Fitting a nanobody to the strands of the protease Prp

The target is Prp, a ribosomal processing cysteine protease from Lactobacillales. The site lies mostly on β-strands, where lysines and acidic residues stand among tyrosines and aliphatic side chains. A binder must cover the nonpolar surfaces while giving nearby charges either a partner or access to water. All structures and binding effects described here are computed, and only experiments could confirm them.

Target sequence: MIKVQFKENQDKHFVSMEISGHAMAGDYGEDVVCAGVSALSIALVNNLERMAGIQALVESDPEAGYLYVELPRELTAEQRALVDILFEQCQLALKEDIASNYPDYVQYVQG

Starting nanobody: DVQLQASGGGSVQAGGSLRLSCVASQNLSKFVFMGWYRQVPGSQRERVALITDIGEVYAGSVEGRFTISRDNAKNSIYLQMNNLKPEDSAVYYCRAKGYGSYWGQGTQVTVSS

This is the structural model for those sequences.
């Protein structure tokens, strides 16, 4: 079971994303779902750097299926606006397009 | 500052069990995650297990044999290590991730064949 959690501060700005769990190999639906989660999460990390110039703190263990992404505490207003869009895109995709459609494989954990 | 005290290491025969303990100087609710890492001389420190609000994460080599747990009242995490193998021999370190990362001093586990 893959679990996904996003956290926000009191001002409703994103702070972090955490993904844990390892999808079992051998089930076609499970393999596709795992690939989707990986693509969305990797794209978030890379696009924070490419588009917003943000070097997030990343803790990862690809073999165990673990990823933790934490935003810097200090962001400019311009960086915050772009980061919120990037995080919201990823959060909505994981929650509404993956977890909602594949609840046996992915659980969205409310933050 | 945060201090972590690891204990429970020792020598055991293959197939045996040990339980590691790590006590934090602060409430565990102040950390994003906590976990156990191990290091063999000449190698990098590797993640063994993590415990977070959304679950537990295990290295593939220990899955099904090791169990991480947390006791908030005692400010402690534990690693129950069952069916120990010689390749599990290492110095085990506990870690807590808050604003920064905090490490315990480590406890030696030695598994004889």
């Amino acid at each position: 079971m893959i679990k996904v959690q996003f956290k926000e501060n009191q001002d409703k700005h994103f702070v972090s994303m955490e993904i844990s769990g390892h999808a079992m190999a051998g089930d076609y639906g499970e393999d596709v779902v795992c690939a989707g989660v990986s693509a969305l999460s990797i794209a978030l990390v890379n696009n924070l750097e490419r588009m917003a110039g943000i070097q997030a703190l990343v803790e990862s263990d690809p073999e165990a299926g673990y990823l933790y992404v934490e935003l810097p505490r200090e962001l400019t207003a311009e960086q915050r606006a772009l980061v919120d869009i990037l995080f919201e895109q990823c959060q909505l995709a994981l929650k509404e397009d993956i977890a909602s459609n594949y609840p046996d494989y992915v659980q969205y954990v409310q933050g | 500052d945060v201090q972590l005290q690891a204990s429970g290491g020792g020598s055991v025969q293959a197939g045996g069990s040990l339980r590691l303990s790590c006590v934090a100087s602060q409430n565990l609710s102040k950390f994003v995650f906590m976990g156990w890492y191990r290091q063999v001389p000449g190698s990098q420190r590797e993640r063994v297990a993590l415990i977070t609000d959304i679950g537990e994460v295990y290295a593939g080599s220990v899955e099904g044999r090791f169990t991480i747990s947390r006791d908030n009242a005692k400010n402690s995490i534990y690693l129950q290590m069952n069916n120990l193998k010689p390749e599990d021999s290492a110095v085990y370190y506990c870690r807590a991730k808050g604003y920064g990362s905090y490490w315990g001093q480590g406890t030696q586990v030695t598994v004889s064949s």

Residues are numbered sequentially along each chain, not by an antibody scheme. Every substitution is in the binder, and each variant is made from and compared with the best so far, called the working design.

(1) The variant p.Thr52Tyr + p.Arg95Asn comes out far behind in the prediction. In the starting binder, Thr52 of CDR2 hydrogen-bonds to target Glu18 and lies against target Tyr66, while Arg95 of CDR3 forms a salt bridge with target Glu59. The variant has no reliably modelled pose. Added bulk at 52 or lost charge at 95 could be responsible.

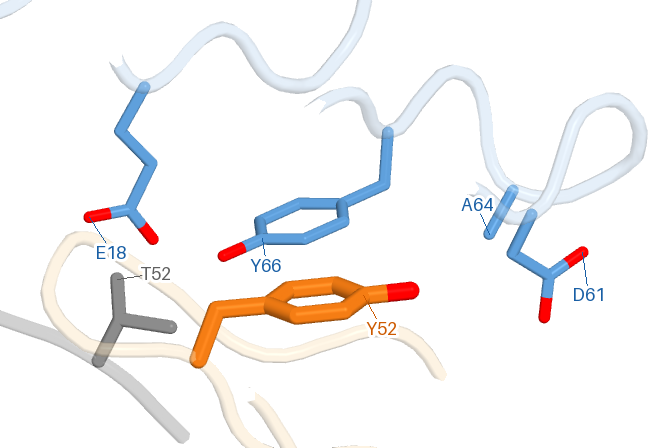
The p.Thr52Tyr site near target Glu18 and Tyr66, with the old side chain gray, the new one orange and target residues blue. Each close-up shows one of several predicted models, with close polar atoms joined by dashes; the discussion ignores those that don't recur across predictions.

(2) With p.Ile54Glu + p.Val57Phe, both in CDR2, computed binding goes down sharply. Binder Ile54 rests on target Lys3, Gln5, Glu18, Ser20 and Val109, and binder Val57 on target Tyr66. The substitutions add charge at one nonpolar contact and bulk at another. No dependable pose emerges, and their effects cannot be separated here.

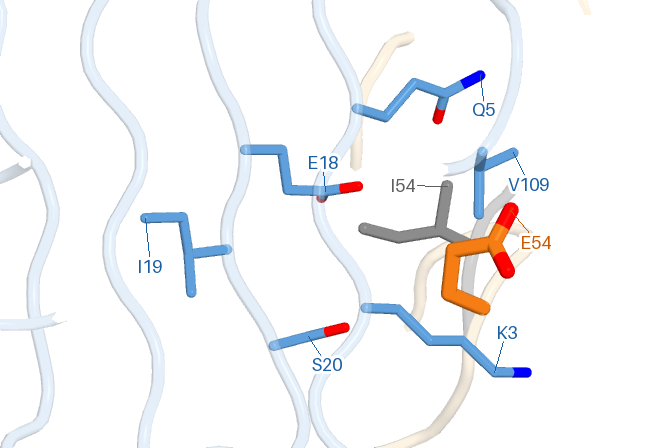
The p.Ile54Glu site with target Lys3, Gln5, Glu18, Ser20 and Val109.

(3) The pair p.Val32Ala + p.Lys97Tyr comes out behind in the prediction. In CDR1, alanine keeps the contact valine made with target Tyr68. In CDR3, Tyr97 still meets target Leu57 and also reaches Tyr68, but the lysine's salt bridge to target Glu70 becomes a hydrogen bond. Losing that charge pair may be the cost, although the smaller residue at 32 could contribute.

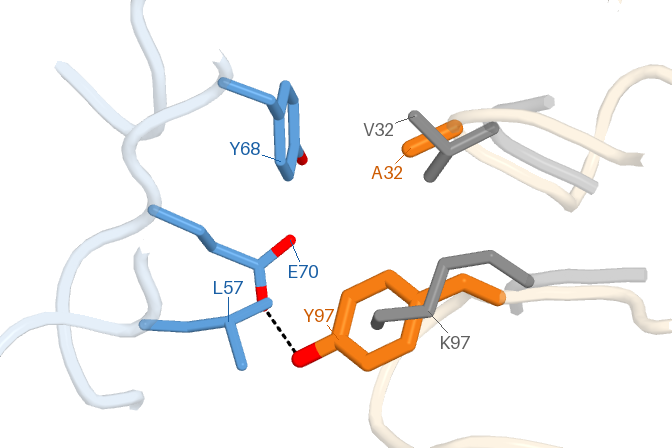
The p.Val32Ala and p.Lys97Tyr sites with target Leu57, Tyr68 and Glu70.

(4) Computed binding goes down steeply with p.Phe33Ile. The ring of this CDR1 residue lies against target Glu59, and with a branched aliphatic side chain in its place the complex cannot be modelled with confidence. The contacts leave the loss unexplained.

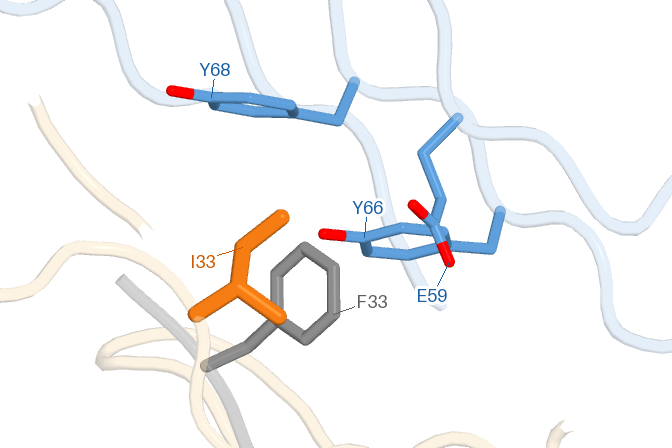
The p.Phe33Ile site with target Glu59, Tyr66 and Tyr68.

(5) The CDR2 substitution p.Tyr58Lys comes out well behind in the prediction. Binder Tyr58 only grazes target Ala64, yet the lysine variant finds no reliable pose. So light a contact does not explain the result; the ring may help support the binder's own structure.

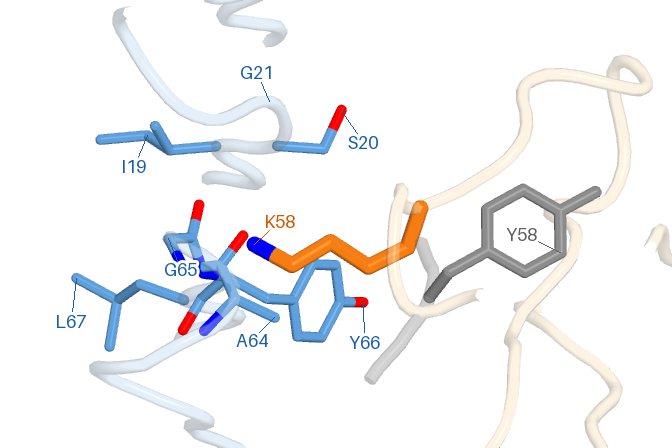
The p.Tyr58Lys variant laid onto the earlier design's pose, near target Ala64 and Tyr66.

(6) With p.Phe33Leu, computed binding goes down by a wide margin. Leucine removes the ring that met target Glu59, and the pose is again uncertain. In this background, neither aliphatic side chain tested stands in for phenylalanine.

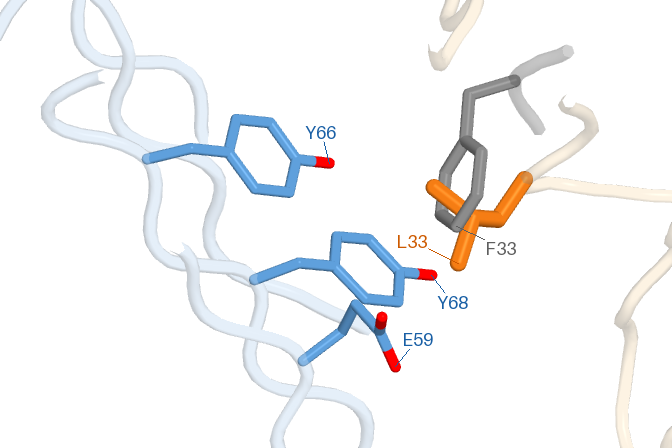
The p.Phe33Leu site with target Glu59, Tyr66 and Tyr68.

(7) The CDR2 substitution p.Asp53Glu comes out ahead in the prediction. Aspartate forms a salt bridge with target Lys7; glutamate keeps it and adds a hydrogen bond to target Gln5. The extra methylene probably gives the carboxylate enough reach to serve both. This variant becomes the working design.

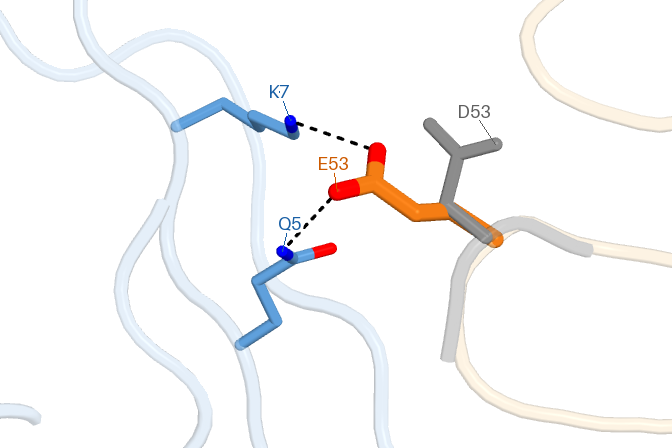
The p.Asp53Glu site with target Gln5 and Lys7.

(8) Computed binding goes up with p.Gly55Ala + p.Gly98Asp. Neither glycine has a steady contact with the target. Ala55 in CDR2 now brushes target Glu18, Ser20 and Tyr66, and Asp98 in CDR3 just reaches target Glu70, while binder Ile54 loses target Ser20. These faint contacts explain little, though replacing glycines may stiffen the loops. Neither substitution can be credited alone, and both are carried forward.

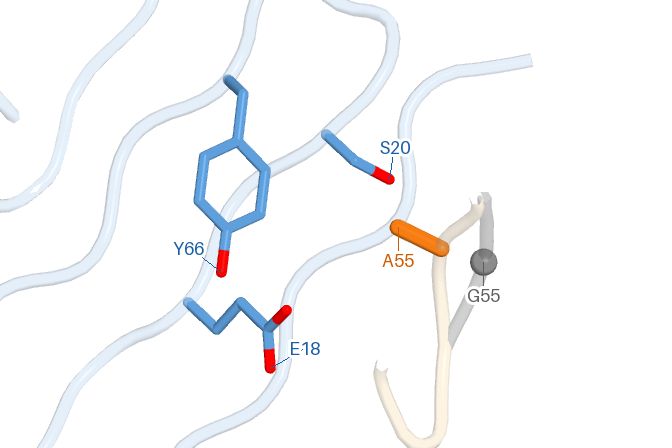
The p.Gly55Ala site with target Glu18, Ser20 and Tyr66.

(9) The variant p.Arg95Lys comes out behind in the prediction. The positive charge remains, but the salt bridge with target Glu59 dwindles to a glancing contact. Arginine's greater reach and broad guanidinium group appear to matter as well as its charge.

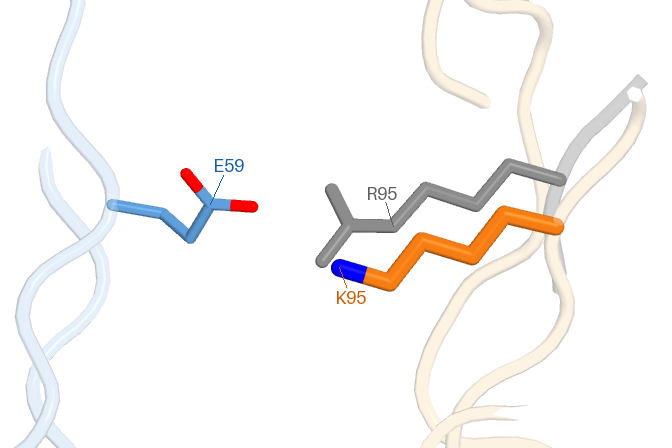
The p.Arg95Lys site with target Glu59.

(10) When p.Phe33Ile is made in the current working design, computed binding goes up. Phenylalanine lay against target Glu59; isoleucine instead meets target Tyr68, which binder Val32 no longer contacts. An aromatic ring is plausibly a better partner than an acid for this hydrocarbon side chain. The same substitution fared badly in variant 4, before positions 53, 55 and 98 changed, so its value seems to depend on its surroundings. It joins the working design.

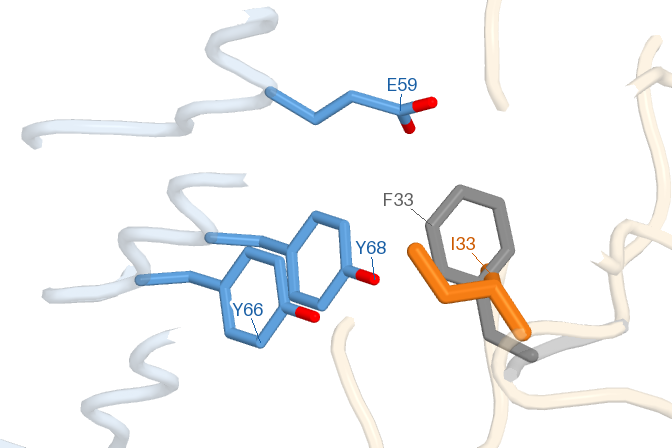
The p.Phe33Ile site with target Glu59, Tyr66 and Tyr68.

(11) With p.Tyr58His, computed binding is essentially unchanged. Tyrosine skims target Asp61 and Ala64, and histidine skims only Asp61. Given the result with lysine, a ring may be what suits this peripheral position, although the backgrounds differ. The working design keeps Tyr58.

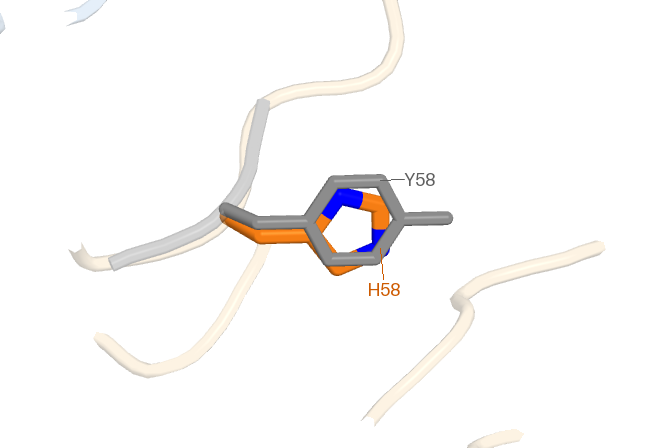
The p.Tyr58His site, with no target residue close enough to be drawn.

(12) On its own, p.Ile54Glu comes out far behind in the prediction. Glutamate gains a salt bridge with target Lys3 and still meets Val109, but gives up isoleucine's packing against target Gln5 and Glu18. Binder Glu53 also loses its hydrogen bond to Gln5. The new charge pair apparently cannot repay these losses.

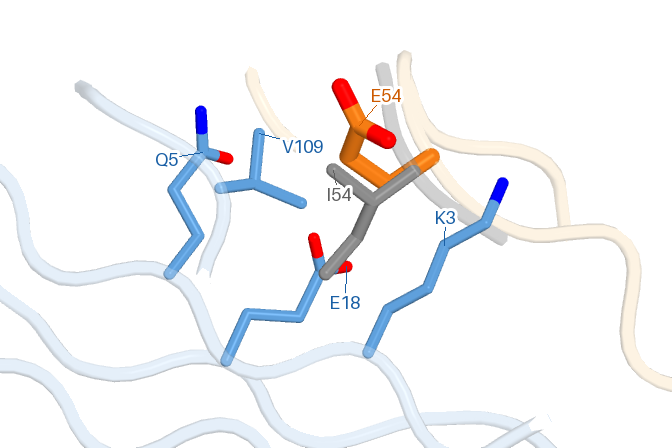
The p.Ile54Glu site with target Lys3, Gln5, Glu18 and Val109.

(13) Computed binding goes down heavily with p.Ile54Asp. Aspartate forms a backbone hydrogen bond with target Lys3, touches Gln5 and pairs with Lys7, but it leaves Val109 and sits near the like charge of Glu18. Elsewhere, binder Val32 regains target Tyr68, and binder Ile33 and Tyr37 reach target Glu59. Meanwhile the binder loses Thr52's packing on Glu18, Glu53's bond to Gln5 and Ala55's contact with Tyr66. Both acids suggest that this patch prefers a nonpolar side chain, despite its lysines.

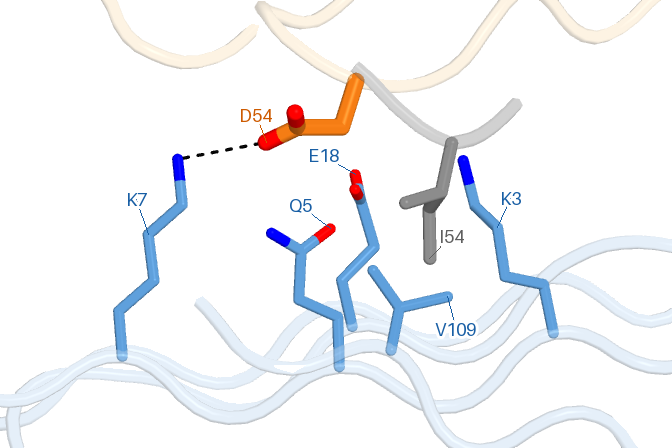
The p.Ile54Asp site with target Lys3, Gln5, Lys7, Glu18 and Val109.

(14) Tested alone, p.Val57Phe comes out a long way behind in the prediction. In the working design, Val57 sits against target Asp61 and Tyr66; with phenylalanine, no trustworthy pose is found. The ring is probably too large for the space, in keeping with variant 2.

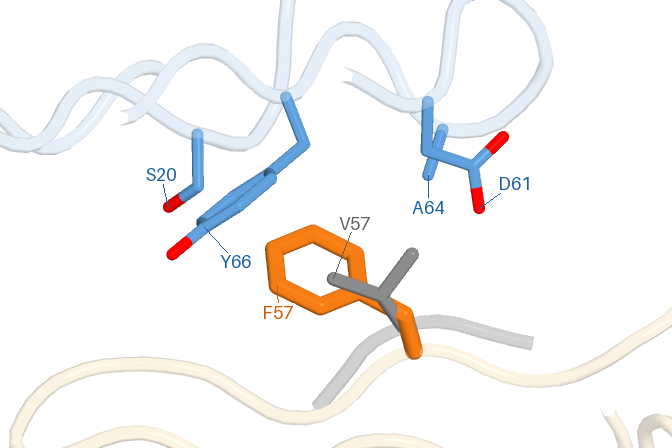
The p.Val57Phe site with target Ser20, Asp61, Ala64 and Tyr66.

(15) With p.Thr52Gln, computed binding goes down markedly. Glutamine still touches target Glu18, but threonine's hydrogen bond to that residue is replaced by one to target Tyr68. Binder Phe31 and Ile33 gain contacts with target Lys7 and Glu59, respectively, and binder Lys30 comes near the like charge of Lys7. The salt bridges of binder Arg95 and Lys97 disappear, as does the bond from Glu53 to target Gln5. The longer side chain seems to shift the whole interface, and tyrosine in variant 1 may likewise have been too large.

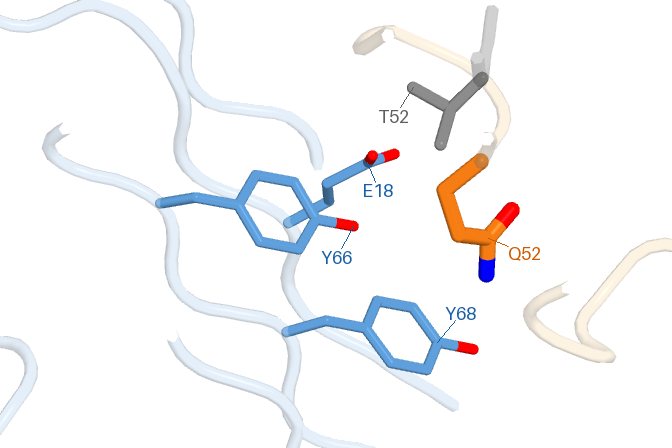
The p.Thr52Gln site with target Glu18, Tyr66 and Tyr68.

(16) The charge reversal p.Glu53Arg comes out far behind in the prediction. It removes the carboxylate that engages target Gln5 and Lys7, and the variant has no well-defined pose. Repulsion between arginine and Lys7 is a likely cause.

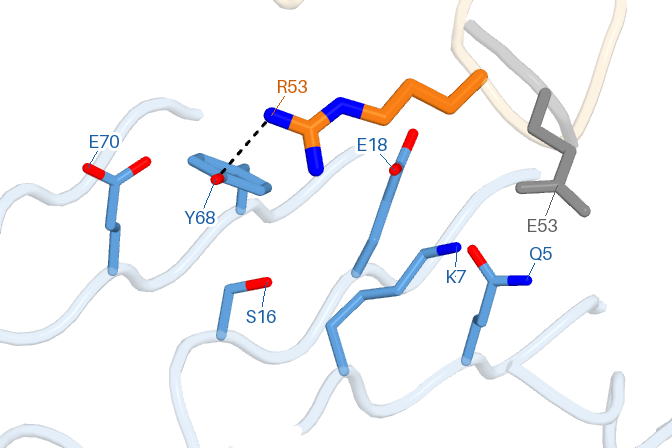
The p.Glu53Arg site with target Gln5, Lys7 and Glu18.

The best design is variant 10, which carries p.Phe33Ile + p.Asp53Glu + p.Gly55Ala + p.Gly98Asp. It comes out far ahead of the starting nanobody in the prediction, and its interface is modelled with confidence.

Final nanobody: DVQLQASGGGSVQAGGSLRLSCVASQNLSKFVIMGWYRQVPGSQRERVALITEIAEVYAGSVEGRFTISRDNAKNSIYLQMNNLKPEDSAVYYCRAKDYGSYWGQGTQVTVSS

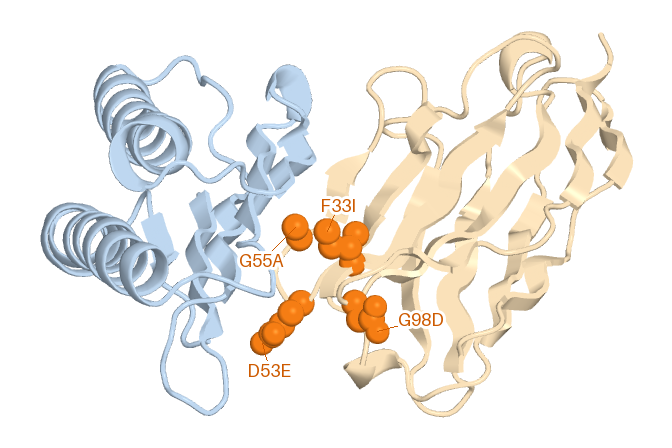
The final complex, with the target pale blue, the binder pale orange and the side chains that differ from the start as orange spheres.

The predictions favor a binder whose CDR2 fits closely against the strands. This means a short hydroxyl side chain at 52 for target Glu18, glutamate at 53 for target Gln5 and Lys7, and nonpolar isoleucine at 54 across target Lys3, Gln5, Glu18 and Val109. Binder Leu50, Ala55 and Val57 cover target Tyr66, while isoleucine at 33 suits target Tyr68, though it helps only in the later background. In CDR3, Arg95 and Lys97 pair with target Glu59 and Glu70, and Tyr99 lies against target Glu70 and Arg73. Leu50 and Tyr99 are untested, and Ala55 and Asp98 are supported only as a pair.

The predictions disfavor bulk at 52 or 57, acids at 54, positive charge at 53, and lysine at 58 or 95. On this surface, a new salt bridge or hydrogen bond is expected to help only if the packing and charge pairs around it survive.